The target is a GNAT family N-acetyltransferase from Enterobacterales. Its binding site for this nanobody spans helices, strands and loops, mixing charged side chains with hydrophobic patches.

Target sequence: MPVRLATETDAAALIALDSVAQHEPPRAAQIRTWCGQGICYLAEEQGVVMGYGVLHYHFFGCGFIEMLMIGERYRRRGVGQALIAALKSHCRHPKLFTSTNRSNLPMQRLLLNAGFVASGQIDNLDDGDPERVFFIPAR

Starting nanobody: EVQLVESGGGLVQPGRSLTLSCAASGFTLRYYREGWYRQAPGKQRELVAAIIEDGLFYADSVKGRFTISRDNAKNSIYLQMNSLRPEDTALYYCAAGFYKANFKYWGQGTQVTVSS

Backbone model:
Amino acid sequence: MPVRLATETDAAALIALDSVAQHEPPRAAQIRTWCGQGICYLAEEQGVVMGYGVLHYHFFGCGFIEMLMIGERYRRRGVGQALIAALKSHCRHPKLFTSTNRSNLPMQRLLLNAGFVASGQIDNLDDGDPERVFFIPAR
Amino acid sequence: EVQLVESGGGLVQPGRSLTLSCAASGFTLRYYREGWYRQAPGKQRELVAAIIEDGLFYADSVKGRFTISRDNAKNSIYLQMNSLRPEDTALYYCAAGFYKANFKYWGQGTQVTVSS
Repeated sequence: MPVRLATETDAAALIALDSVAQHEPPRAAQIRTWCGQGICYLAEEQGVVMGYGVLHYHFFGCGFIEMLMIGERYRRRGVGQALIAALKSHCRHPKLFTSTNRSNLPMQRLLLNAGFVASGQIDNLDDGDPERVFFIPAR
Repeated sequence: EVQLVESGGGLVQPGRSLTLSCAASGFTLRYYREGWYRQAPGKQRELVAAIIEDGLFYADSVKGRFTISRDNAKNSIYLQMNSLRPEDTALYYCAAGFYKANFKYWGQGTQVTVSS
């Protein structure tokens, strides 16, 4: 499954894919920003965008996956695994982290299946639903 | 206008069951994460159950007794509460929000009281 860097011209397709962005203007603006910063990667097949991931280095200087979004129609087709593999491959730092809420069991399963290990918890970001931190060596 | 309206609370005896309902208007629930919170007097708000994409979450204190579900045609979520205990007494809130953000939309809550 091809994964490539998104540019500003891809933002409209990513916004259309992201169901939250269609209903929440701040998410749409954030997607445009990520594309403009050159940190957004998209998975596509035959011109159809199926998911995207955002990688930056503002987590104690380590690689961090800020967002991993798979379009509802494309779940369970290996899109998440393909995005993770590509983000790991492009990560310039030996350590790669990400996080998700305790309640987000599908994302936790995807991360564990991809070889991430639990690496702590951050309380107080969400009432009653702490952020679980995950780690994988990228190099 | 976005609204979440809970119903179905009340006074019930221990061991009995109750179904909470939450109807949404102004947005489509299935595109968001949604959940049920509860808050007992003097305690912090607790996430009880949630639907996130195609996954279900339950707090350990209610696992096996409570079931969250969604009816997309009615744009509603439900909380089936079985084997109720006095410690389940709380104000129960329906909530919906962004992926990777706090729940943005909240109902006013429905009171559940489990008492002899």

All structures and binding outcomes here are computed predictions, not laboratory measurements. Residues are numbered sequentially along each chain, not by an antibody scheme. Each step changes the binder and is compared with the baseline, the best design so far.

Does G55S improve complementarity with the target? In CDR2, Gly55 only grazes target Pro106.

Result: Yes, predicted binding improves, and G55S joins the baseline. Ser55 rests against that proline, probably filling a small gap, although binder Tyr37 loses its hydrogen bond to the backbone of target Asp127.

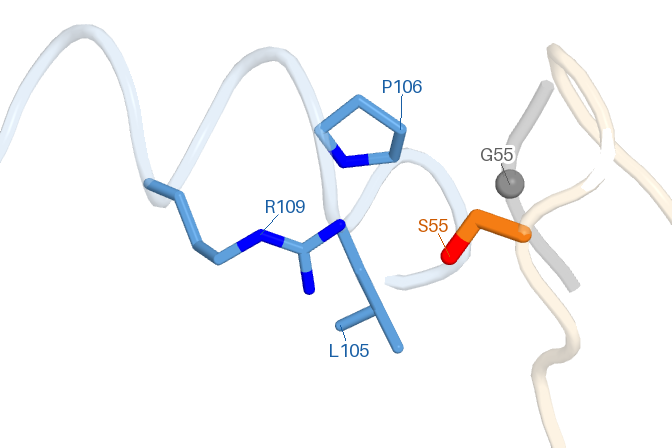
G55S, with the old residue gray, the new orange, and target Leu105, Pro106 and Arg109 blue. Here and below, any dashes link polar atoms that lie close in one sampled model; the description keeps to bonds found in a majority of the models.

Is E53W/N102I likely to make the binder stickier? CDR2's Glu53 forms a salt bridge with target Arg75 and touches target Pro106; CDR3's Asn102 has no lasting contact.

Result: No, it is predicted to be far less sticky. Trp53 meets target Met69 and Arg75, and Ile102 meets target Leu125 and Asp126. This packing may not repay the lost charge pair.

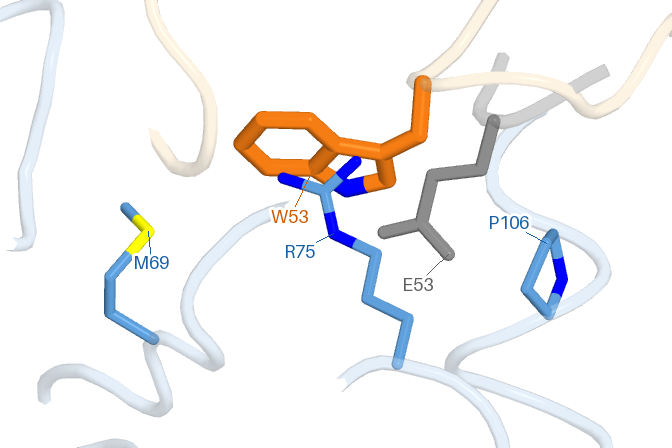
E53W beside target Met69, Arg75 and Pro106.

Would you expect F98V/N102Y, both in CDR3, to help engagement? Phe98 lies against target Val20, His23 and Glu24, while binder Asn102 lacks a steady partner.

Result: Yes, it should help, and both changes are kept. Val98 retains target Val20, Tyr102 finds no steady partner, and binder Tyr99 gains contact with target Met67. The loop may settle better, though neither change can be credited alone.

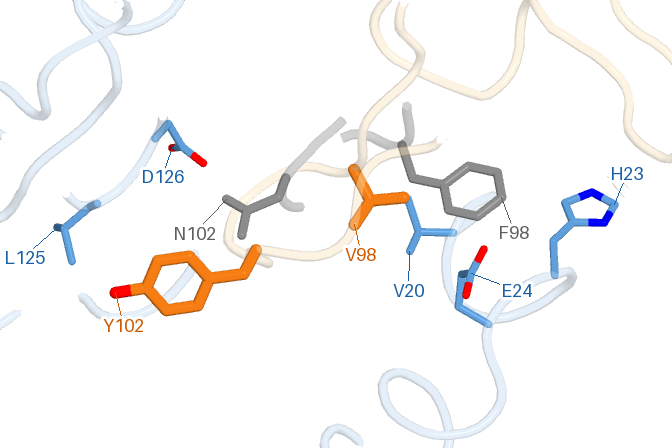
F98V/N102Y with target Val20, His23, Glu24, Leu125 and Asp126.

What is the net effect of F57Y/V98G? CDR2's Phe57 covers target Arg102, Ser103 and Leu105, and binder Val98 touches target Val20.

Result: A large net loss in predicted binding. Tyr57 hydrogen-bonds to target Arg102 and keeps its other neighbours, but Gly98 hardly reaches target Val20. Lost packing or a looser CDR3 may outweigh the polar contacts gained here and elsewhere.

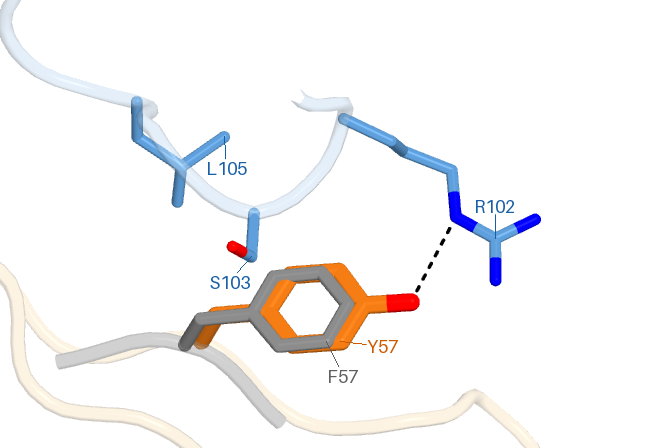
F57Y beside target Arg102, Ser103 and Leu105.

Does Y32H/E53D improve the fit? CDR1's Tyr32 hydrogen-bonds to target Glu24, and in this baseline binder Glu53 leans on target Arg75.

Result: No, modelled binding worsens sharply. Asp53 forms a salt bridge with that arginine, but His32 only brushes target His23 and Glu24. The missing hydrogen bond may contribute.

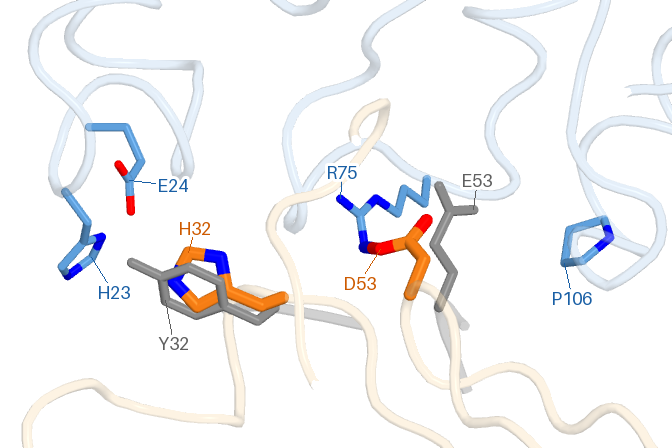
Y32H/E53D with target His23, Glu24, Arg75 and Pro106.

Is R30Y/R33A, in CDR1, likely to make the binder stickier? Arg30 forms a salt bridge with target Glu72, and Arg33 lightly touches target Asn101 and Asn104.

Result: No, far weaker binding is predicted, and no reliable arrangement of the complex emerges. Removing both positive charges may spoil the match with the site's acidic residues.

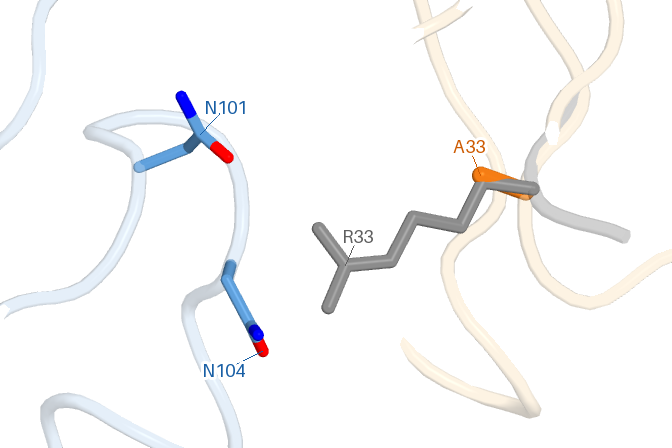
R33A laid onto the earlier design's pose, near target Asn101 and Asn104.

Would you expect Y32V/E53I to help engagement? It replaces the tyrosine bonded to target Glu24 and the glutamate beside target Arg75.

Result: No, it is expected to hinder engagement greatly. The binder's placement becomes uncertain, so contacts offer no explanation, but nonpolar side chains plausibly suit these charged partners poorly.

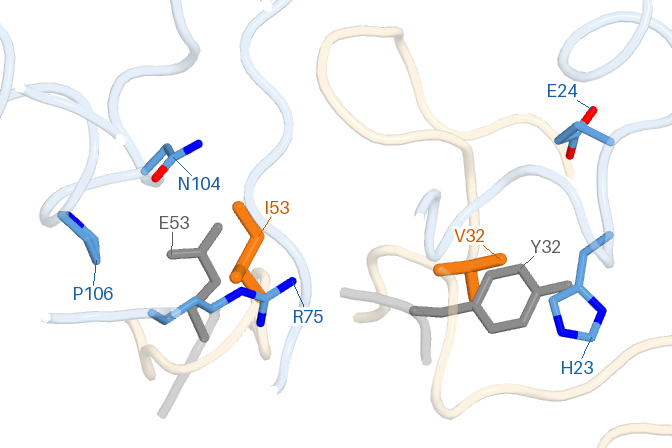
Y32V/E53I with target His23, Glu24, Arg75, Asn104 and Pro106.

What is the net effect of Y32H alone, replacing the tyrosine that hydrogen-bonds to target Glu24?

Result: A net loss in computed binding. His32 touches target Val20 and still hydrogen-bonds to target Glu24, so the contacts do not readily explain it. The loss is milder than with Y32H/E53D, suggesting that E53D added a cost there.

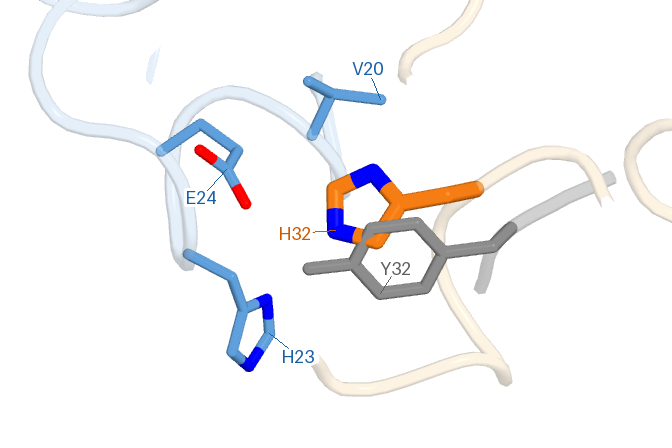
Y32H beside target Val20, His23 and Glu24.

Does F57R/Y105F improve complementarity? Phe57 sits on target Arg102, Ser103 and Leu105, and CDR3's Tyr105 hydrogen-bonds to target Glu24.

Result: No, predicted binding is much worse, with no dependable placement. Arg57 might be repelled by target Arg102, and Phe105 lacks the hydroxyl for that hydrogen bond.

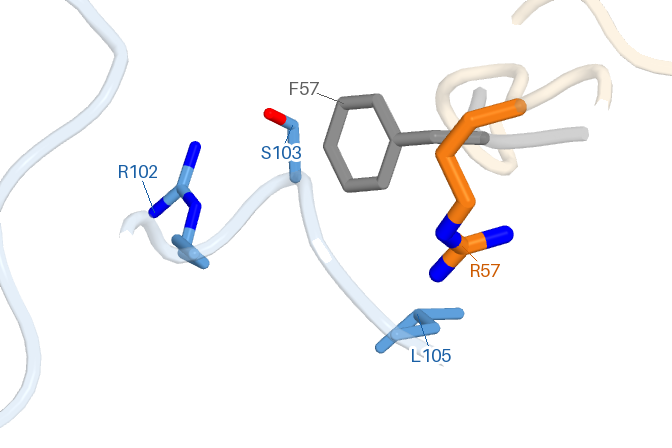
F57R with target Arg102, Ser103 and Leu105.

Is Y102K/K104A, in CDR3, likely to make the binder stickier? Tyr102 has no persistent contact, and Lys104 just reaches target Asp126.

Result: No, predicted stickiness is about the same, and the baseline stays. Neither new residue holds the target steadily, suggesting that these side chains contribute little in this setting.

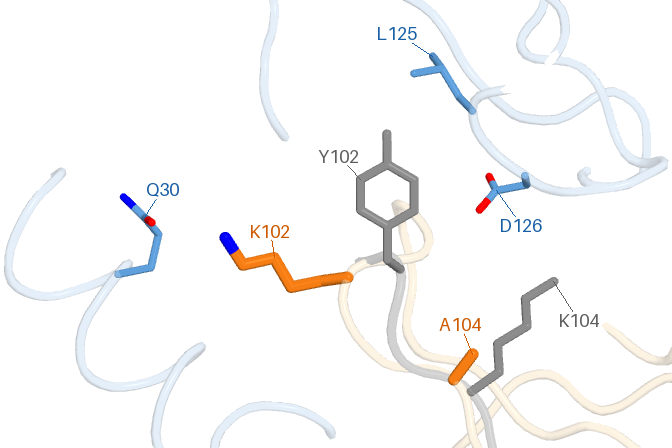
Y102K/K104A near target Gln30, Leu125 and Asp126.

Would you expect Y31T/R33T to help engagement? In CDR1, Tyr31 rests on target Ser19 and His23, while Arg33 skims target Asn101 and Asn104.

Result: No, engagement is predicted to suffer badly, and the complex cannot be modelled with confidence. Threonine may be too short to replace the ring's packing or the arginine's reach.

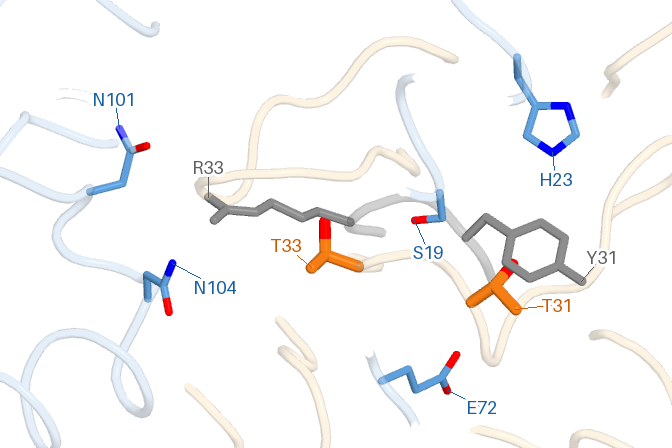
Y31T/R33T with target Ser19, His23, Glu72, Asn101 and Asn104.

What is the net effect of R30K/Y32L? Arg30 pairs with target Glu72, and Tyr32 bonds to target Glu24.

Result: A large net loss in modelled binding. Lys30 preserves the salt bridge, whereas Leu32 loses steady contact. That points toward Y32L, although a cost from lysine cannot be excluded.

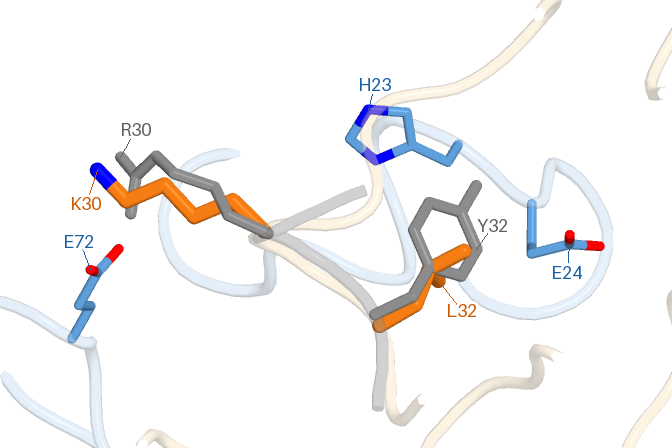
R30K/Y32L near target His23, Glu24 and Glu72.

Does F57L improve the fit where the binder's phenylalanine meets target Arg102, Ser103 and Leu105?

Result: No, predicted binding falls steeply, leaving the binder without a convincing position. Since this change stands alone, hydrophobicity seems insufficient here: the patch probably needs the broad, flat ring.

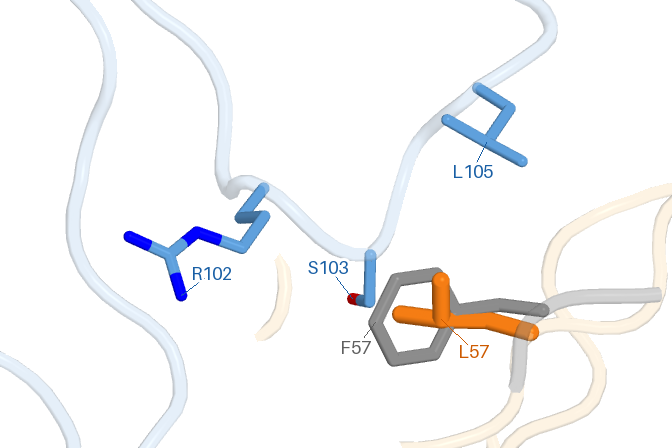
F57L beside target Arg102, Ser103 and Leu105.

Is S55F/F57N likely to make the binder stickier? Ser55 touches target Pro106, and Phe57 spans target Arg102, Ser103 and Leu105.

Result: No, it is expected to be much less sticky. Phe55 lies against target Leu105 and Pro106, while Asn57 keeps only the leucine. A ring at binder position 55 apparently cannot replace the one at 57.

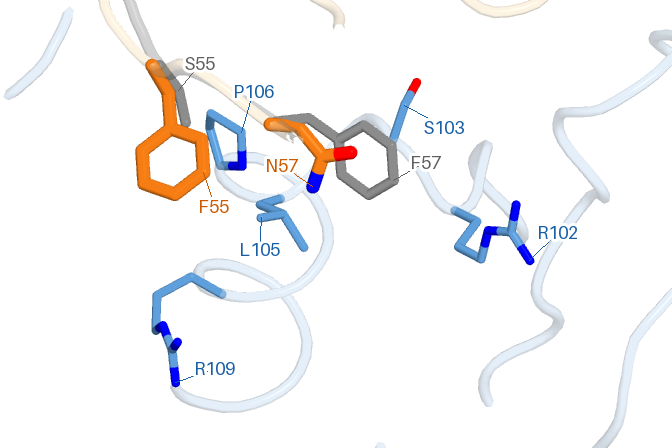
S55F/F57N with target Arg102, Ser103, Leu105, Pro106 and Arg109.

Would you expect R30W/K104N to help engagement? Arg30 has its salt bridge to target Glu72, and Lys104 has glancing contact with target Asp126.

Result: No, a severe drop is predicted. The new asparagine hydrogen-bonds to target Asp126, but Trp30 finds no steady partner and binder Tyr31 leaves target Ser19. A loosened CDR1 is a plausible cause.

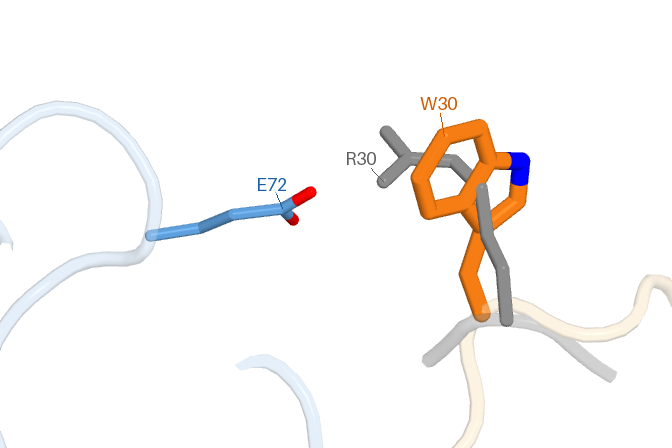
R30W near target Glu72.

What is the net effect of Y31Q/E53D? Tyr31 contacts target Ser19 and His23, and Glu53 lies against target Arg75.

Result: A large net loss in computed binding. Asp53 makes a salt bridge with the arginine, but Gln31 retains only target His23. Reduced packing against that helical patch may be responsible.

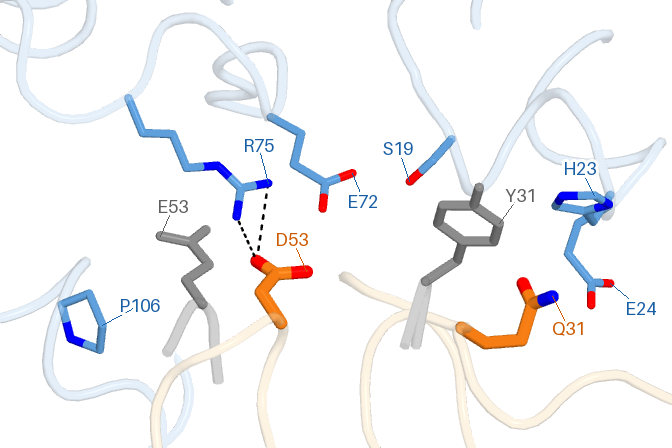
Y31Q/E53D with target Ser19, His23, Glu24, Glu72, Arg75 and Pro106.

Does E53D/F103A improve complementarity? Glu53 touches target Arg75, while CDR3's Phe103 has no stable target contact.

Result: Yes, predicted binding improves, and both changes are kept. Asp53 adds a salt bridge to target Arg75. Ala103 makes no steady contact, but binder Val98 now reaches target Glu24, and binder Tyr102 reaches target Asp126. Removing bulk may let CDR3 settle closer, though neither change is tested alone.

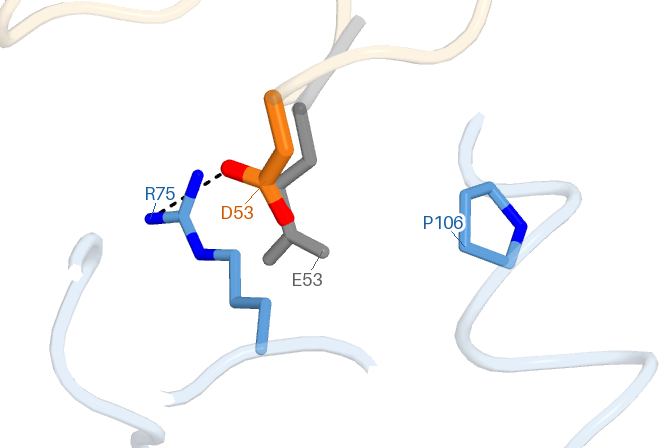
E53D beside target Arg75 and Pro106.

The best design overall carries E53D/G55S/F98V/N102Y/F103A. Its predicted binding is far better than the starting nanobody's, and its interface is modelled with confidence.

Final sequence: EVQLVESGGGLVQPGRSLTLSCAASGFTLRYYREGWYRQAPGKQRELVAAIIDDSLFYADSVKGRFTISRDNAKNSIYLQMNSLRPEDTALYYCAAGVYKAYAKYWGQGTQVTVSS

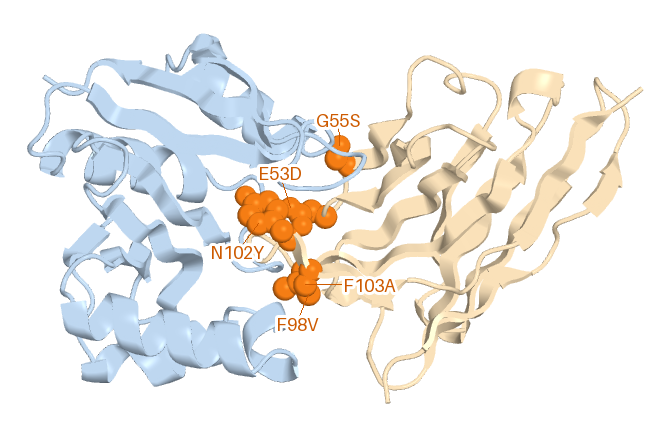
The final complex, with the target pale blue, the binder pale orange and the side chains that differ from the start as orange spheres.

The predictions favor a binder that combines aromatic packing with matched charges. The clearest preferences, each tested singly, are Phe57 against target Arg102, Ser103 and Leu105; Tyr32 bonded to target Glu24; and serine over glycine at position 55, against target Pro106. Paired changes suggest keeping Arg30 opposite target Glu72, Tyr31 on target Ser19 and His23, and Arg33 near target Asn101. An acidic residue seems to suit position 53, facing target Arg75, although aspartate accompanies a gain only alongside F103A.

In CDR3, the favored design has compact Val98 on target Val20 and a small residue at 103. Its Tyr99 and Lys100 both rest on target Met67 but are never varied, while its Tyr102, Lys104 and Tyr105 make polar contacts with target Glu131, Asp126 and Glu24, respectively. The predictions argue against replacing the rings at binder positions 31, 32 and 57, or trading the charges at 30 and 53 for hydrophobic bulk.